Student: An isoleucine in a target loop sits amid the site this nanobody is modelled against. The target is ubiquitinyl hydrolase 1 from Eptatretus burgeri.

Target: MLQEITLYPDKHGCVHDLLEECKKTVTLSENGSGKLRLLEIVSYKIIGIRQEDELLECLNSATSRTYRIEEVPLDQVEMDKDQEMLVPVAHFHKEVFGTFGIPFLLRMCQDEPFREVARRIQMMFNVPDKEFEKFKFTIVMMGRPQYIKEDEYIVDLKDFEPQPGGMVQTRPWLGLDHFNKAPKRSRYPYLEKAIKIHN

Starting nanobody: QVQLQESGGGLVQAGGSLRLSCAGSGRMSDIKLMAWFRQAPGKEREFVSSINFNSDKLVYRDSVKGRFTIARDNAANAVYLQMNSLKPEDTAVYYCAAREDRGNLDYWGQGTQVTVSS

Predicted complex (target, then binder):
Amino acid sequence: MLQEITLYPDKHGCVHDLLEECKKTVTLSENGSGKLRLLEIVSYKIIGIRQEDELLECLNSATSRTYRIEEVPLDQVEMDKDQEMLVPVAHFHKEVFGTFGIPFLLRMCQDEPFREVARRIQMMFNVPDKEFEKFKFTIVMMGRPQYIKEDEYIVDLKDFEPQPGGMVQTRPWLGLDHFNKAPKRSRYPYLEKAIKIHN
Amino acid sequence: QVQLQESGGGLVQAGGSLRLSCAGSGRMSDIKLMAWFRQAPGKEREFVSSINFNSDKLVYRDSVKGRFTIARDNAANAVYLQMNSLKPEDTAVYYCAAREDRGNLDYWGQGTQVTVSS
């Protein structure tokens, strides 16, 4: 469930201090990780996870930036960097620059059949089979969607790494191409709160 | 290019065993992953097992773990699928597939029929 909460942290503090303050005002999942993370979002896409030691005064305050705090899903707390990757996922319909809805991070495993990734997404959003069969999946890099053959693609994490010697900060993302019927608020079972930071 | 040819399919009783072979020809040195898929009549094609040539990582569909074994024979440019404790639900056409460095599985064999009678 996505909620908006206003916090007034000390601008000389760090992201860790903000996360600890947030824990005091929200109720975490009973059997969850107990860990929070701060996401930076631009144009309905997650562009990064802010580091806990990062100073709050150094966060980009442009109105185009949205910050969200969420509880880290249990399967994302301890990850094998050689075999697993957090992949940013965003929604669009036909035009990759027309992103919408609530982006999320998804754990993907090397050599995992993509059908299993798709099934996890379907279960995560509780999408009925009839609607989900209309979803298409893409690997998007530098504004170019490359459609995935769901029944045939085997996850290769190199497909989601920035290109060697390529554009800095250009990271591939997993695109969900579907008609915009998503609810206006999150239905993710692991999302607790979205928080606007006022400077 | 790469060409793949499956063999070893057939009719077997439940509980029996079969060994599928996928022989590769052409530029096999470019191949980094090989996999087995299967498709039963009226169903979607589904992943069975894969072997990553760079890491030697093996992946299995949950329903075949402990019963099927994928193995590579570099000298023969072949990949095998040893199928033990076969069940009627394993009945399908089995396809061998291969991929170069990344992206889609571009090379597919024509398939071999496996039929498990109860």

Numbering each chain sequentially, what surrounds that isoleucine?

Tutor: Target I154 lies against binder L33, F37, F47 and L105, while binder R99 hydrogen-bonds to its backbone. All structures and binding effects here are computed, not measured. Mutations go into the parent sequence, the best nanobody so far.

Student: Suppose I introduce K57->L + R102->S. What happens to binding?

Tutor: Predicted binding decreases. Leucine still touches target D111 but loses lysine's hydrogen bonds to target Q83 and Q110. Serine swaps a hydrogen bond to target K158 for one to D159. Either mutation could be responsible.

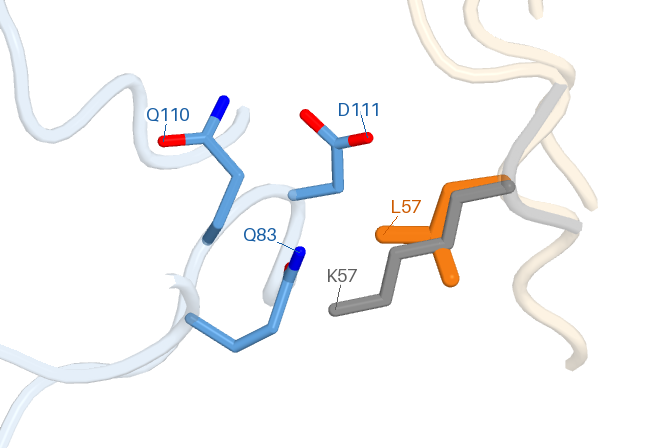
K57->L near target Q83, Q110 and D111, with the old side chain gray, the new orange and target residues blue. These views use one predicted model apiece and draw its polar contacts as dashes; the discussion ignores those that don't recur across predictions.

Student: What happens when the binder carries A35->Y + D101->E?

Tutor: Binding is expected to deteriorate sharply, with no reliable pose. Binder A35 grazes target I154, so tyrosine may not fit, though binder D101's salt bridge to target K158 is also at stake.

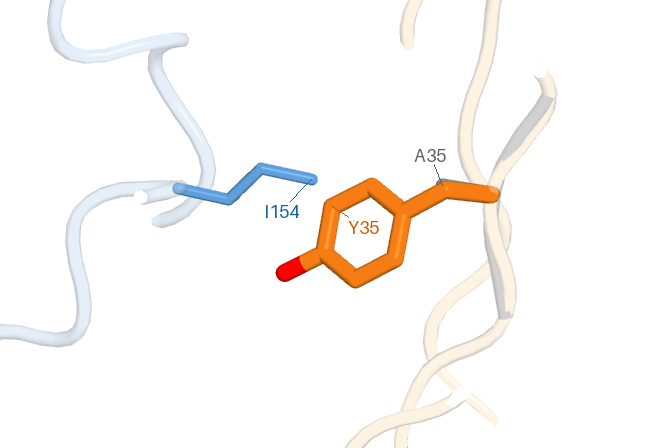
A35->Y near target I154, with the variant overlaid on the parent's pose.

Student: Does L33->R + V59->I gain or lose affinity compared with the parent sequence?

Tutor: It loses much predicted affinity and cannot be placed confidently. Binder L33 and V59 originally touch target I154 and D111, respectively. A charge plausibly suits that hydrophobic isoleucine poorly.

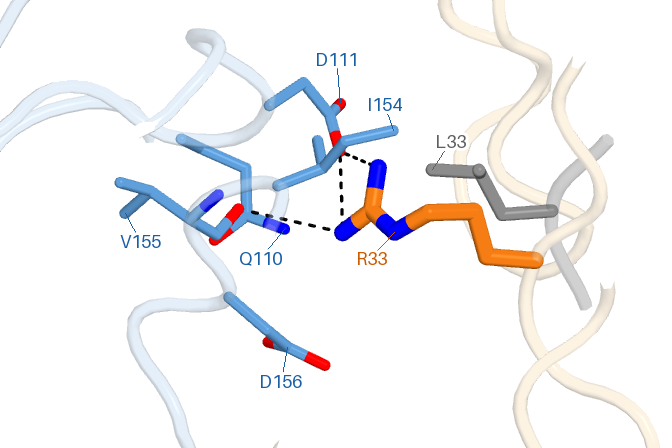
L33->R near target D111, I154 and D156.

Student: Tell me whether L33->V + D101->N gains or loses affinity.

Tutor: It loses affinity in the model. The shorter valine hardly reaches target I154, and neutral asparagine gives up the salt bridge to target K158. Binder N104 newly touches target K149, apparently without compensating.

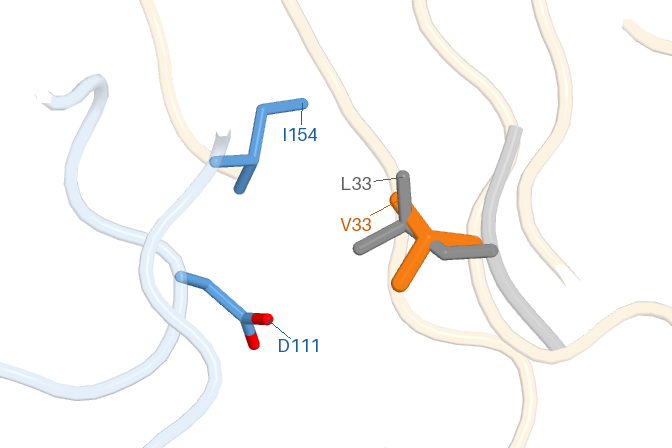
L33->V near target D111 and I154.

Student: After L33->R + A35->L, does the binder attach better?

Tutor: No, it is predicted to attach far less well, with no trustworthy pose. Both original side chains border target I154, so enlarging them may crowd it.

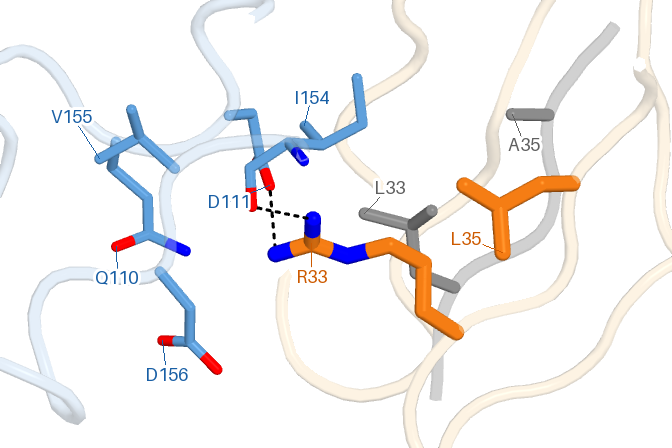
L33->R + A35->L near target D111 and I154.

Student: Would L33->S + K57->R outcompete the parent sequence?

Tutor: No, it is expected to lose heavily, and its placement is uncertain. Small, polar serine probably cannot replace leucine against target I154. Whether arginine keeps lysine's hydrogen bonds is unknown.

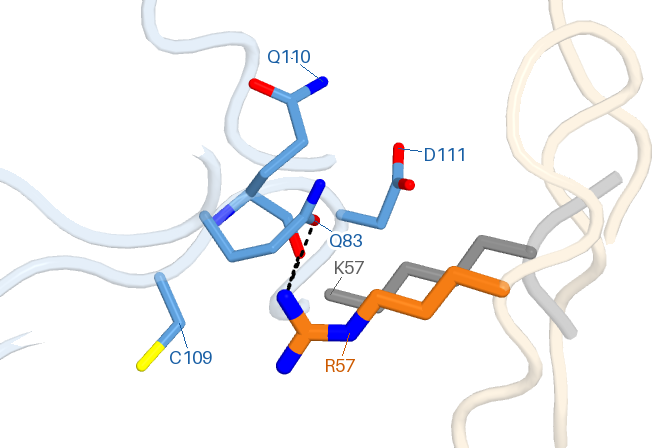
K57->R near target Q83, Q110 and D111.

Student: Say I introduce D101->G + N104->F. What happens to binding?

Tutor: Predicted binding increases, and this design becomes the parent sequence. Asparagine only brushes target K149 and Y153, whereas phenylalanine nestles against target I139, Q146, I148 and Y153. Glycine forfeits the salt bridge to target K158, but binder G103 gains a backbone hydrogen bond with target I154. Covering a largely hydrophobic patch may help, as may a more flexible loop.

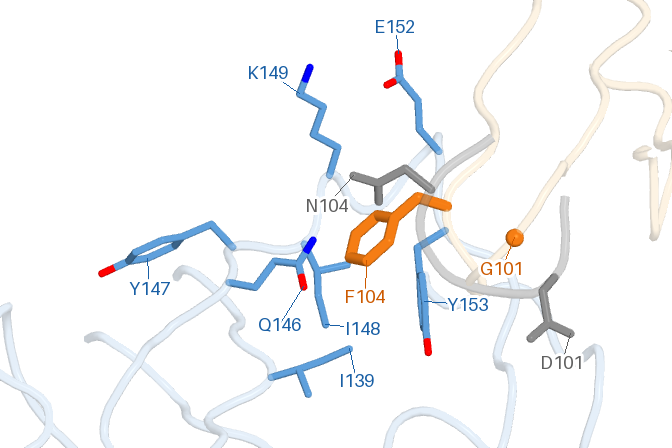
D101->G + N104->F near target I139, Q146, I148 and Y153.

Student: How does binding respond to A35->G + R102->K?

Tutor: It probably deteriorates, by the prediction. In this parent, binder R102 hydrogen-bonds to target Q146 and forms a salt bridge with D159; lysine keeps neither. Glycine loses alanine's light touch on target I154, and binder L105 loses its backbone bond with target E152.

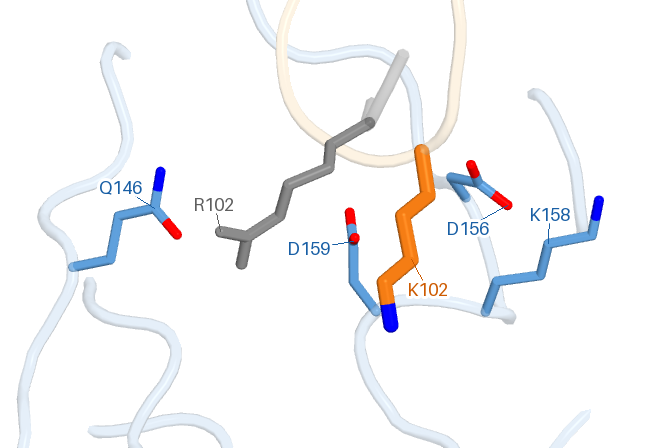
R102->K near target Q146, D156, K158 and D159.

Student: Explain whether L33->K + K57->S gains or loses affinity against the parent sequence.

Tutor: Computed affinity falls steeply, and no dependable pose emerges. Lysine would bring charge beside target I154, while serine is probably too short to reach target Q83 and Q110.

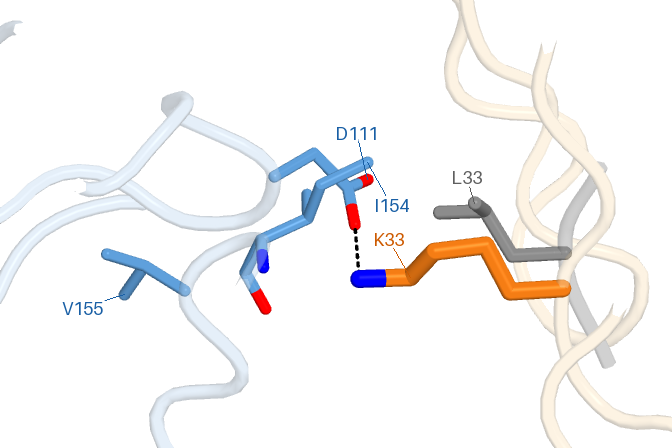
L33->K near target D111, I154 and V155.

Student: Does N52->H + R102->S gain or lose affinity?

Tutor: It loses a great deal of predicted affinity. Binder N52 hydrogen-bonds to target D111, where a bulkier ring may fit badly, and arginine's links to target Q146 and D159 are at risk too. Without a credible pose, the cause stays open.

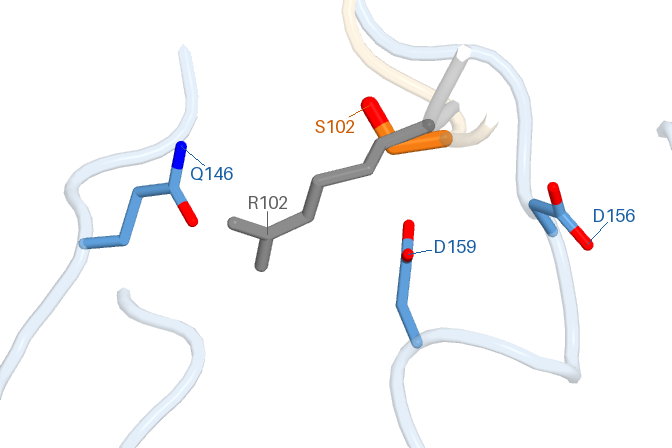
R102->S near target Q146, D156 and D159.

Student: With G103->K + F104->V, does the binder attach better than before?

Tutor: No, the modelled attachment is weaker. Lysine reaches target Q146 and D159, but glycine's backbone bonds to target I154 and D159 disappear. Valine makes no lasting contact with the patch phenylalanine covers.

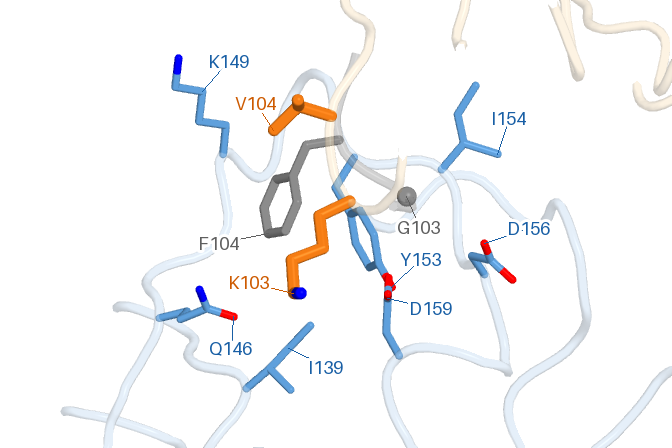
G103->K + F104->V near target Q146, Y153, I154 and D159.

Student: Would R99->I + R102->Q beat the parent sequence to the target?

Tutor: No, it is predicted to lose by a wide margin. Isoleucine touches target I154 but cannot reproduce arginine's hydrogen bond to that backbone or its salt bridge to target D111. Glutamine meets target D159 without a salt bridge. Removing two positive charges plausibly suits this acidic surface poorly.

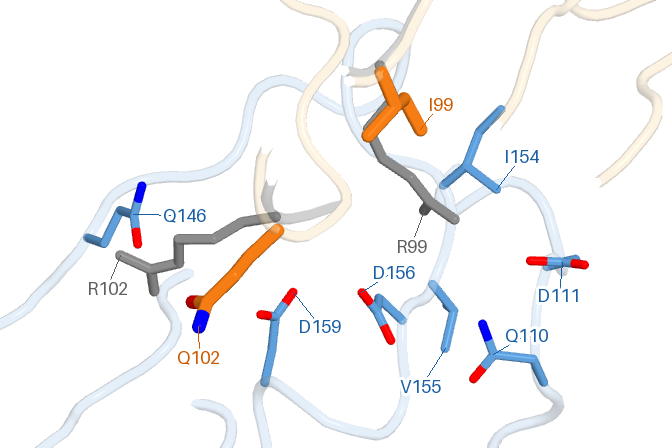
R99->I + R102->Q near target D111, I154 and D159.

Student: I'm considering R99->Y + G103->N. What happens to binding?

Tutor: Computed binding decreases greatly. Tyrosine merely grazes target I154, without the salt bridge to target D111, and asparagine loses glycine's backbone bonds. Binder L105 also lets go of target E152, suggesting that the CDR3 loop loosens.

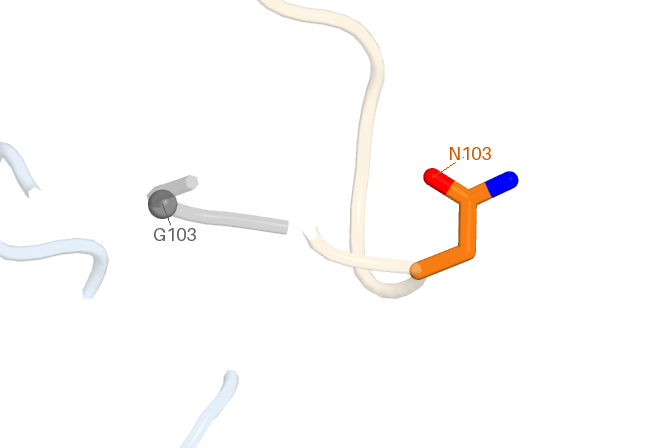
G103->N, with the parent overlaid on the new pose.

Student: What becomes of binding with A35->T + R102->Y?

Tutor: It is expected to deteriorate severely, leaving the pose unresolved. Branched threonine may crowd target I154, and tyrosine cannot form arginine's salt bridge with target D159.

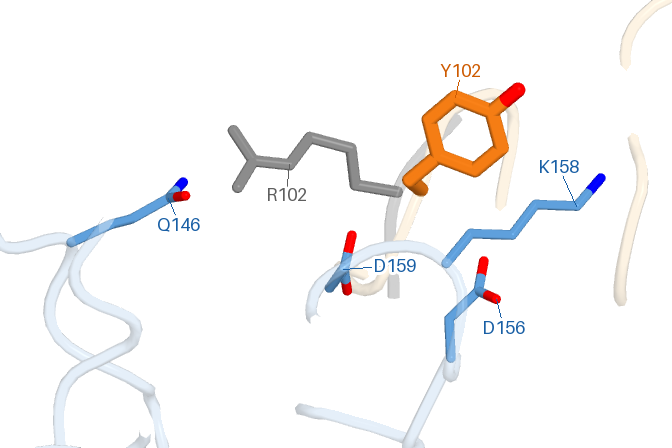
R102->Y near target Q146, D156, K158 and D159.

Student: Relative to the parent sequence, does G103->R + F104->K gain or lose affinity?

Tutor: It loses predicted affinity. Arginine gains a hydrogen bond to target Q146 and a salt bridge to D159, but glycine's backbone bonds vanish and lysine finds no steady partner. The new polar contacts seem not to repay the lost backbone bonds and aromatic packing.

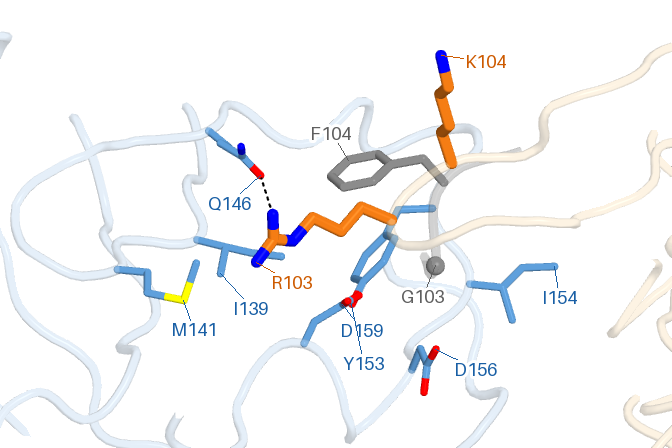
G103->R + F104->K near target I139, Q146, Y153 and D159.

Student: Tell me which way affinity goes with F104->L + L105->F.

Tutor: Far down, in the prediction, with no convincing pose. Leucine may cover less of the patch around target Y153, and phenylalanine may be too bulky where binder L105 meets target E152 and I154. Staying hydrophobic is apparently not enough.

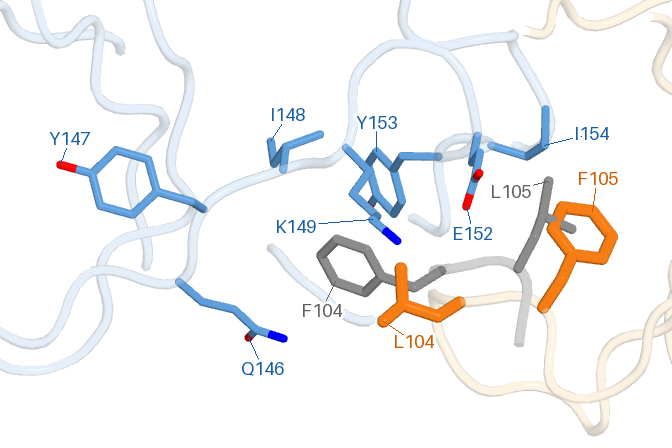
F104->L + L105->F near target I148, E152, Y153 and I154.

Student: Does the binder attach better after N54->V + R102->S?

Tutor: Yes, it is predicted to attach better, and this design becomes the parent sequence. Binder position 54 has no stable target contact before or after, and serine gives up arginine's bonds to target Q146 and D159. Binder R99 gains a hydrogen bond to the backbone of target V155, but the contacts do not clearly explain the improvement.

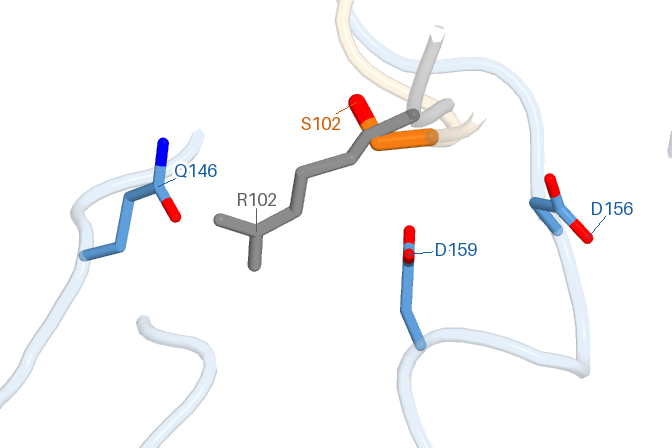
R102->S near target Q146, D156 and D159.

Student: Would R99->Q + G103->N outcompete this parent sequence?

Tutor: No, it is expected to lose badly, and its pose is unreliable. Glutamine lacks the charge to pair with target D111, and asparagine may disturb glycine's backbone bonds to target I154 and D159.

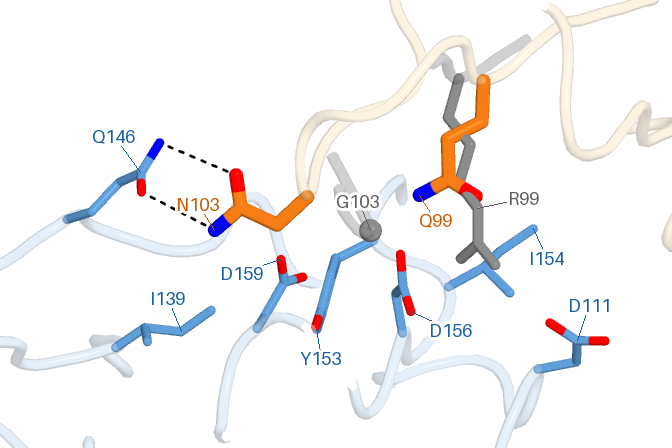
R99->Q + G103->N near target D111, I154 and D159.

Student: Which design comes out best overall?

Tutor: The one carrying N54->V + D101->G + R102->S + N104->F. Its predicted binding is far better than the starting nanobody's, and its interface is modelled with confidence.

Final nanobody: QVQLQESGGGLVQAGGSLRLSCAGSGRMSDIKLMAWFRQAPGKEREFVSSINFVSDKLVYRDSVKGRFTIARDNAANAVYLQMNSLKPEDTAVYYCAAREGSGFLDYWGQGTQVTVSS

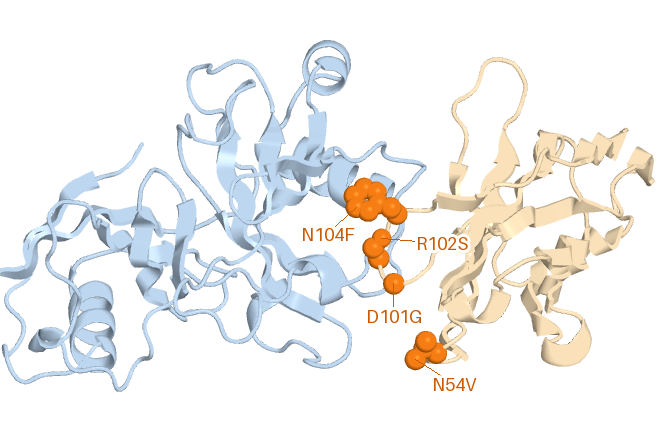
The final complex, with the target pale blue, the binder pale orange and side chains that differ from the start as orange spheres.

Student: So what does this target want from a binder?

Tutor: The predictions favor a snug hydrophobic surround for target I154, made of binder L33, F37, F47 and L105, with a small alanine at 35. In CDR3, they favor aromatic F104 against target I139, I148 and Y153, G103 for backbone bonding, and R99 to pair with target D111 and bond to the backbone of I154 and V155.

Around that core, binder N52 hydrogen-bonds to target D111, and binder K57 to target Q83 and Q110. Binder E44 pairs with target R115 and binder R45 with target D151 and E152, though no mutation tests those salt bridges. Binder position 102 can do without arginine in at least one setting.

Because the mutations come in pairs, individual effects remain inferences. Still, the predictions argue against charged or smaller residues at binder 33, bulk at 35, neutral replacements for R99, a side chain at 103, and giving up the aromatic ring at 104.